Minibinder variants against ribosomal protein L7ae

The target was the 50S ribosomal protein L7ae from Synergistales. Its binding site was largely helical, with a nonpolar patch formed by Ala39, Leu40, Ala42, Pro43, Ile44 and Ala46. Around this patch lay the target's basic Arg16, Arg19, Arg20 and Arg50 and its acidic Glu23, Asp37, Glu38 and Glu47.

Target sequence: MPLNELAVPERVTGLRQIRRKLEAGELEKLFIASDADEALVAPIEAEARRQGVPVERAEDMTRLGRACAISRGASVAGICRSGGKRPPRREKTEGGN

Starting design, an 87-residue minibinder: SEEEEDAGLSEAQKRRRARRLKRLVLRLARRKGKAKMFRRAMKRLEEEEDSPREIIKNYRWMIRFLTKDDPELRKYAEENLKIIRAQ

The binder faced the site mainly with its third and fourth helices. All structures and binding outcomes described here were computed, not measured in a laboratory. Each variant was made from the current lead, initially the starting design, and compared with it.

1. Met62Phe, in the binder's fourth helix, lowered predicted affinity. The methionine had only grazed target Ala39, Leu40 and Pro43, whereas the phenylalanine packed against Leu40 and Pro43. The contacts alone did not explain why closer packing fared worse, though a rigid ring may have fitted the space less well than a flexible chain.

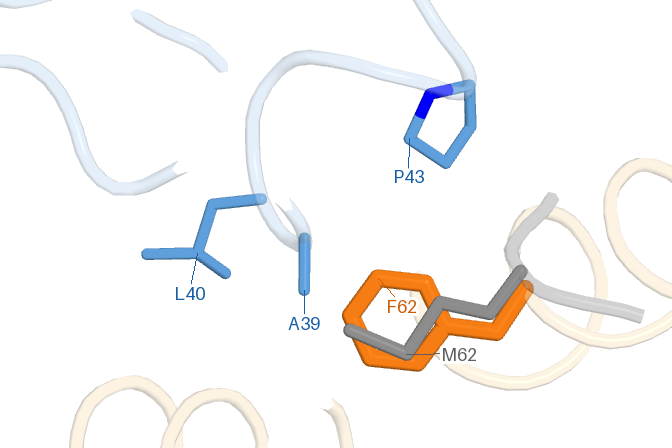
Met62Phe beside target Ala39, Leu40 and Pro43, with the old side chain in gray, the new one in orange and target residues in blue. Throughout, dashed lines are the polar contacts of just the one model drawn; the description keeps to bonds found in a majority of the models.

2. The Leu45Glu variant, edited in the third helix, was predicted to bind far less strongly. The leucine had made light contact with target Leu40, and the variant could not be placed reliably on the target. A charge beside the nonpolar patch may have been costly, or the leucine may have supported the binder's own fold.

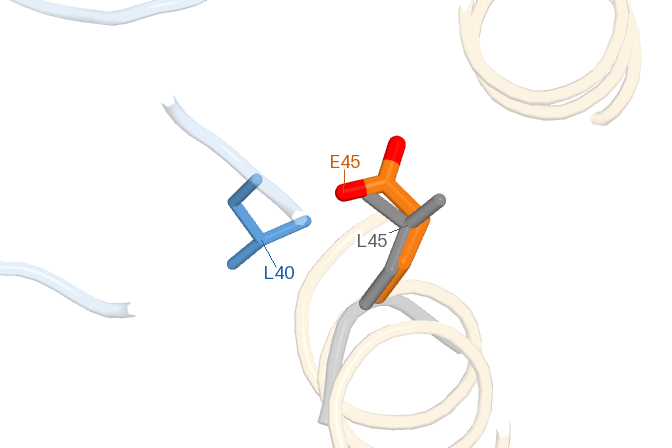
Leu45Glu near target Leu40, with the variant laid onto the earlier design's pose.

3. Ala41Met, also in the third helix, was expected to weaken the complex greatly. The alanine had rested directly against target Ala39 and Leu40, and with methionine no dependable binding arrangement emerged. The helix probably approached the target too closely here to admit a long side chain.

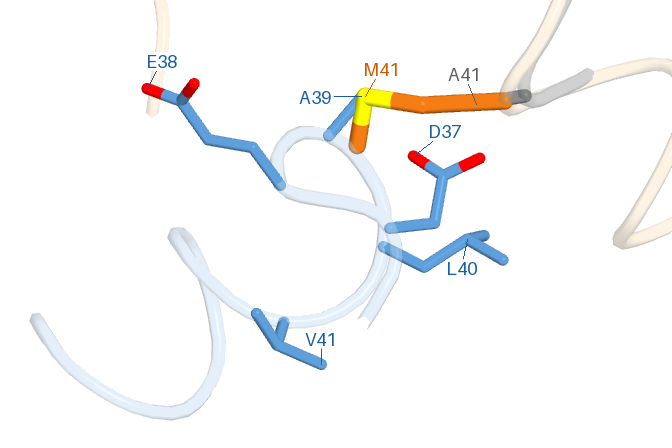
Ala41Met superimposed on the earlier design's pose, with target Asp37, Glu38, Ala39, Leu40 and Val41.

4. Phe65Ile, in the fourth helix, sent predicted affinity sharply down. The ring had covered target Ala42, Pro43 and Ala46, while the variant's position on the target was uncertain. Isoleucine is also nonpolar, but its shorter, branched shape presumably could not span these small residues as a flat ring did.

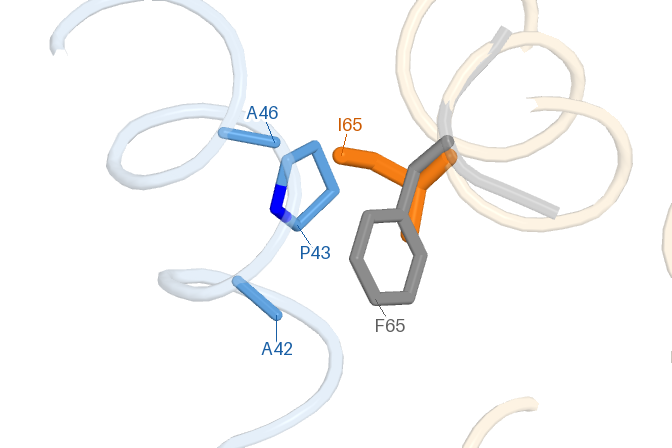
Phe65Ile overlaid on the earlier design's pose, beside target Ala42, Pro43 and Ala46.

5. The Met37Tyr variant, edited in the third helix, bound far less strongly in the prediction. The methionine had lain against target Glu38 and Ala39, and tyrosine gave no trustworthy model of the complex. A stiff ring with a polar tip may have been unable to follow the surface that methionine fitted.

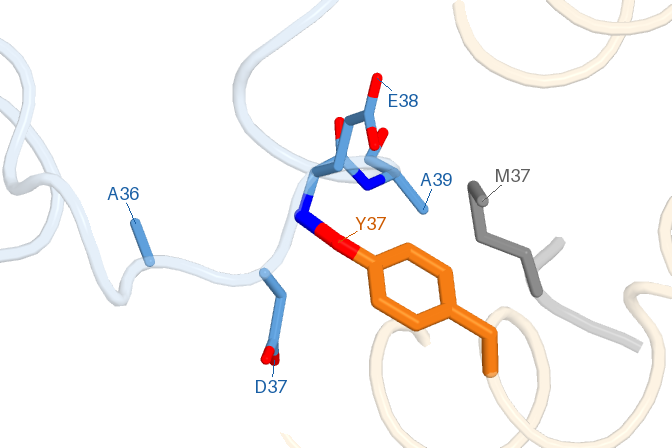
Met37Tyr with target Ala36, Asp37, Glu38 and Ala39.

6. Trp61Leu, in the fourth helix, was expected to strengthen the complex, and this variant became the current lead. The tryptophan had contacted target Arg19, Leu22, Glu23, Pro43, Ile44 and Glu47, with a hydrogen bond to Glu23. Leucine kept only the packing against Arg19 and Glu47. Elsewhere, salt bridges formed from binder Glu49 to target Arg16 and from binder Lys57 to target Glu23, although binder Arg64 came near the like charge of target Arg50. The smaller side chain may have let the binder settle into better charge pairing.

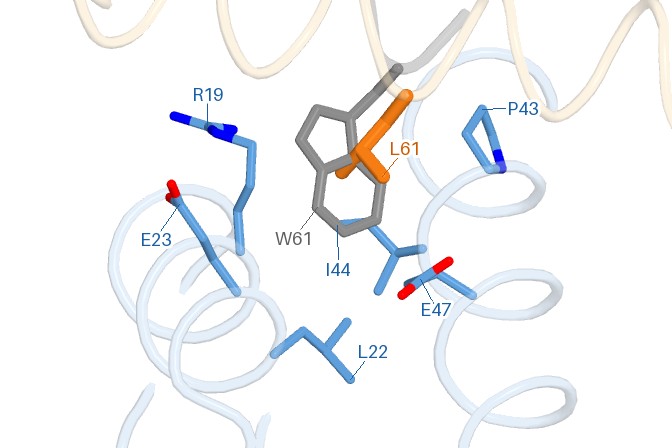
Trp61Leu among target Arg19, Leu22, Glu23, Pro43, Ile44 and Glu47.

7. Arg40Ala, in the third helix, left predicted affinity about level and was not kept. Neither side chain made a lasting contact with the target, which suggested that this binder position contributed little to the interface.

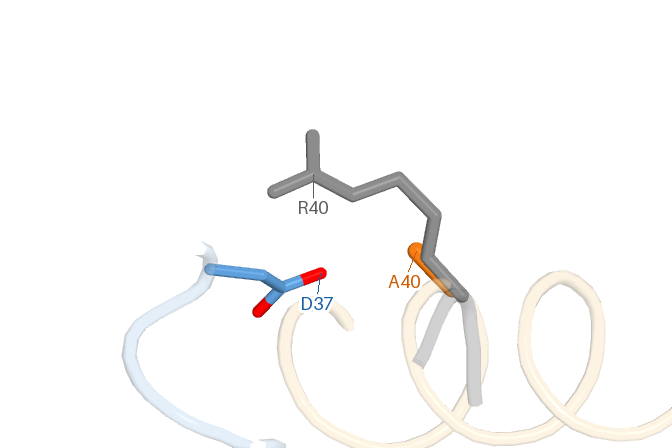
Arg40Ala shown with target Asp37.

8. The Arg44Tyr variant, edited one turn further along that helix, was predicted to bind much less strongly. The arginine had formed a salt bridge with Asp37 in a target loop, which the tyrosine only brushed. Binder Glu54 gained a salt bridge with target Arg20, and binder Arg64 no longer sat close to target Arg50. Neither change apparently made up for losing the charge pair at Asp37.

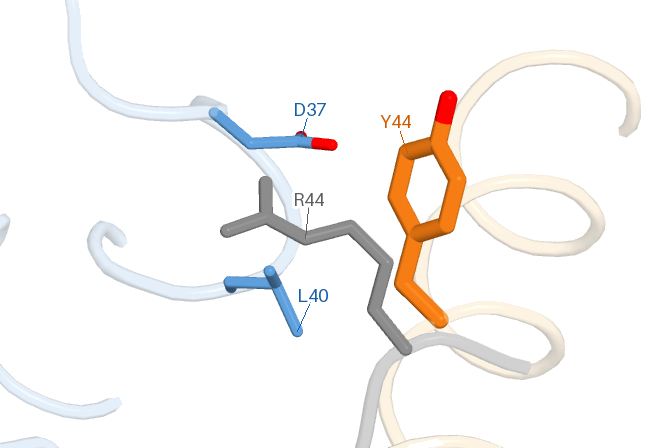
Arg44Tyr beside target Asp37 and Leu40.

9. Phe65Ile, now made in the lead carrying Leu61, was again expected to weaken the complex severely. The phenylalanine had still lain across target Ala42, Pro43 and Ala46, and the variant again lacked a reliable placement. The preference for the ring thus held with either residue at binder position 61.

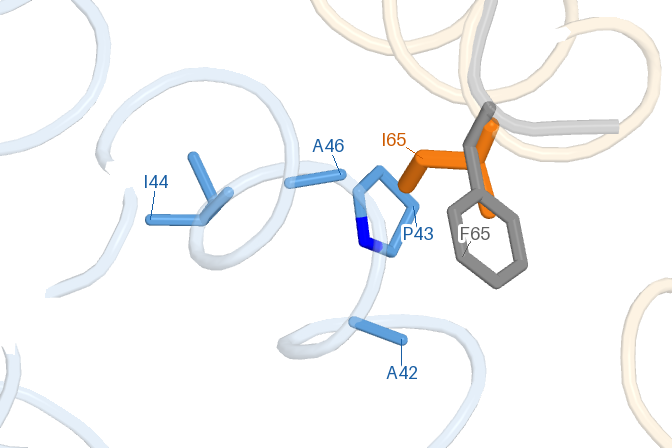
Phe65Ile laid onto the earlier design's pose, with target Ala42, Pro43, Ile44 and Ala46.

10. Phe65Gln brought a large drop in predicted affinity. Replacing the ring over target Ala42, Pro43 and Ala46 with a polar amide left the binding geometry unresolved. Since isoleucine and glutamine both fared badly, this patch probably needed a side chain that was broad as well as nonpolar.

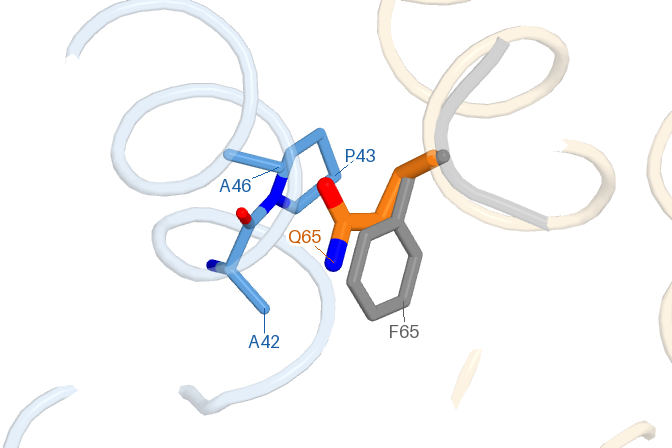
Phe65Gln superimposed on the earlier design's pose, next to target Ala42, Pro43 and Ala46.

11. The Ser51Asp variant, edited in the loop before the fourth helix, was predicted to bind about as strongly as the current lead and was set aside. The serine had no persistent target contact, and the aspartate just reached target Arg16 without forming a salt bridge. Binder Glu54 gained a bridge to target Arg20, with no evident net benefit.

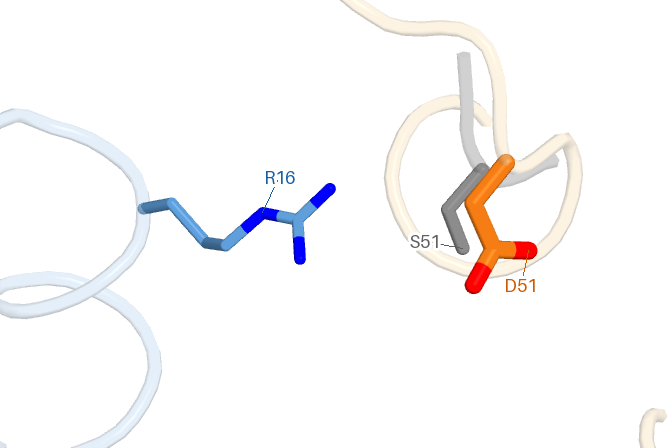
Ser51Asp near target Arg16.

12. Glu54Asp, in the fourth helix, was expected to leave the strength of the complex about unchanged and was not carried forward. The glutamate had packed against target Arg16 and made a salt bridge and a backbone hydrogen bond with Arg19. Aspartate lost the hydrogen bond but packed against both arginines and formed salt bridges with target Arg19 and Arg20. Either acid seemed to suit this basic cluster.

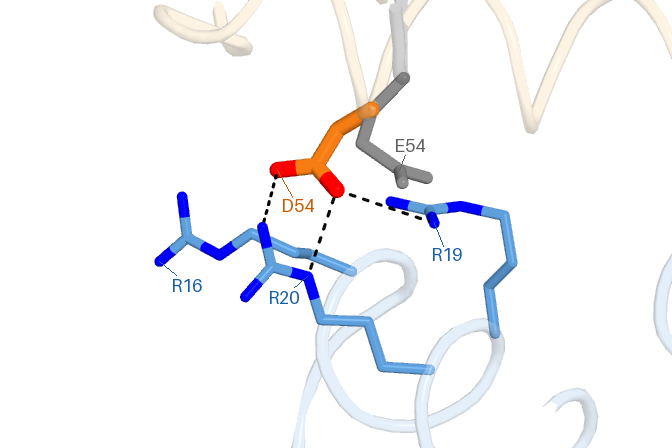
Glu54Asp with target Arg16, Arg19 and Arg20.

13. Asn58Met, in the fourth helix, raised predicted affinity and joined Trp61Leu in the current lead. The asparagine had packed only against target Arg19. Methionine kept that contact and extended to target Leu40 and Pro43, while binder Glu54 gained a salt bridge with target Arg20. That bridge had also appeared in variants that brought no gain, so better coverage of the nonpolar patch was the likelier cause.

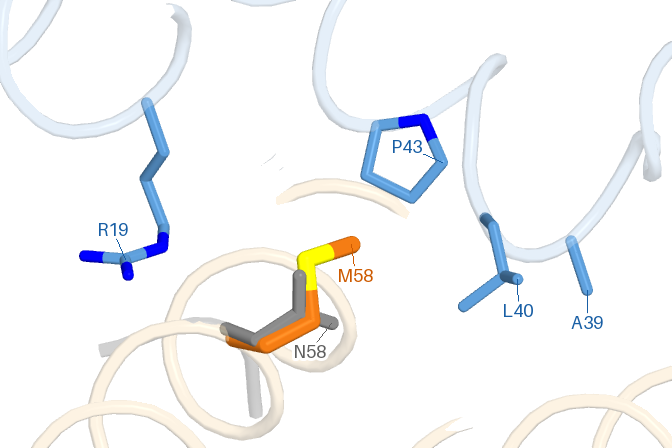
Asn58Met beside target Arg19, Ala39, Leu40 and Pro43.

14. The Lys68Glu variant, edited in the loop after the fourth helix, was predicted to bind more strongly and became the current lead. The lysine had leaned on target Ala46, whereas glutamate formed a salt bridge with target Arg50. Binder Arg64 also came to pack against Arg50. Reversing the charge plausibly turned a crowd of positive side chains into a more favorable arrangement.

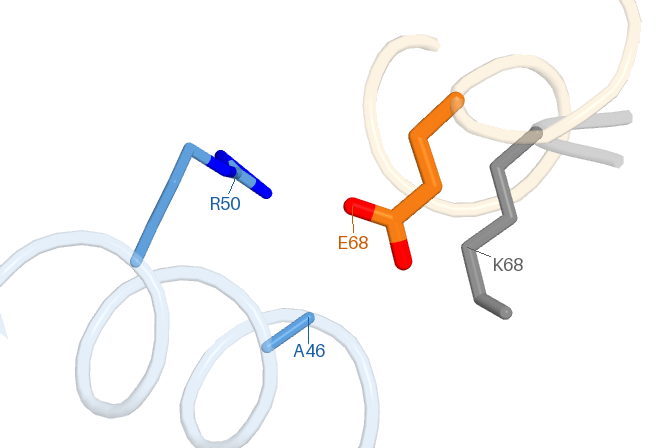
Lys68Glu with target Ala46 and Arg50.

15. Ala41Val, in the third helix, was expected to weaken the complex greatly. Valine retained the alanine's packing against target Ala39 and Leu40 and added Asp37. Binder Lys34 and Arg40 gained salt bridges with target Glu38 and Asp37, respectively, but binder Met58 exchanged target Leu40 for Leu15. Together with Ala41Met, this suggested that extra bulk here disturbed a close fit, at a cost the new salt bridges could not repay.

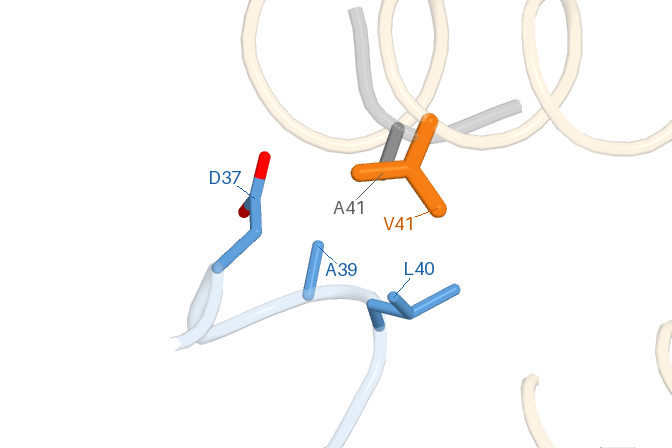
Ala41Val beside target Asp37, Ala39 and Leu40.

16. Met62Phe, repeated in the current lead, again lowered predicted affinity. Both side chains packed against target Pro43, but with the ring present, binder Met58 lost its contacts with target Leu40 and Pro43. Phenylalanine had also fared worse when position 58 was asparagine, so a general excess of bulk seemed a better explanation than the effect on Met58 alone.

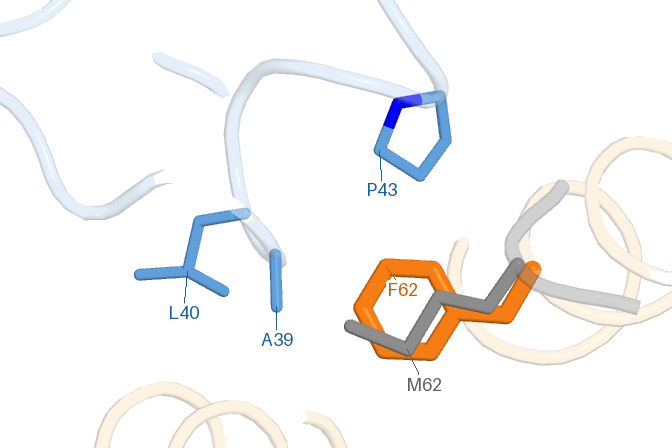
Met62Phe with target Ala39, Leu40 and Pro43.

17. The Glu49Met variant, edited in the loop after the third helix, was predicted to bind about as strongly as the current lead and was not kept. It traded a salt bridge with target Arg16 for packing against Leu15 and Arg16. Binder Lys34, Leu45 and Glu54 gained contacts with target Glu38, Leu40 and Arg20, respectively. Meanwhile binder Met58 lost target Leu40 and Pro43, and binder Phe65 lost target Ala46. The gains and losses may have roughly cancelled.

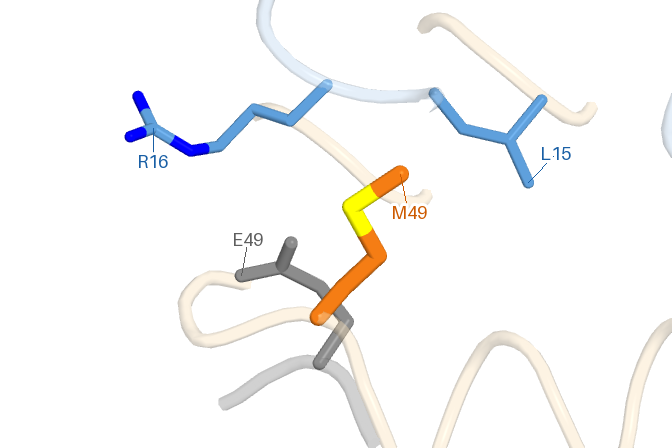
Glu49Met near target Leu15 and Arg16.

The best design overall was variant 14, which carried Trp61Leu, Asn58Met and Lys68Glu. Its predicted binding was far better than that of the starting design, and its interface was modelled with confidence.

Final sequence: SEEEEDAGLSEAQKRRRARRLKRLVLRLARRKGKAKMFRRAMKRLEEEEDSPREIIKMYRLMIRFLTEDDPELRKYAEENLKIIRAQ

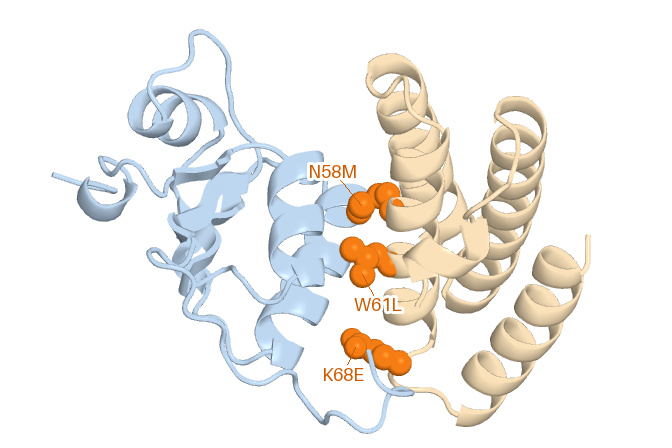
The whole final complex, with the target in pale blue, the binder in pale orange and the side chains changed by Asn58Met, Trp61Leu and Lys68Glu as orange spheres.

Against this target, the predictions favored a closely fitted nonpolar center. On the binder's fourth helix, that meant a broad ring at Phe65 over target Ala42, Pro43 and Ala46, and a flexible Met58 reaching target Leu40, Pro43 and Ile44. Leucine was preferred to tryptophan at binder position 61, and methionine to phenylalanine at 62. On the third helix, the predictions favored a small Ala41 against target Ala39 and Leu40, flanked by binder Met37 and Leu45.

Around that center they favored complementary charges, most clearly binder Arg44 for target Asp37 and binder Glu68 for target Arg50. Either acid served at binder position 54, facing target Arg19 and Arg20, and the edits tried at binder positions 40, 49 and 51 made little difference. The binder changes the predictions argued against were added bulk at 41, the aromatic replacements at 37, 44 and 62, an acid at 45, and loss of the ring at 65.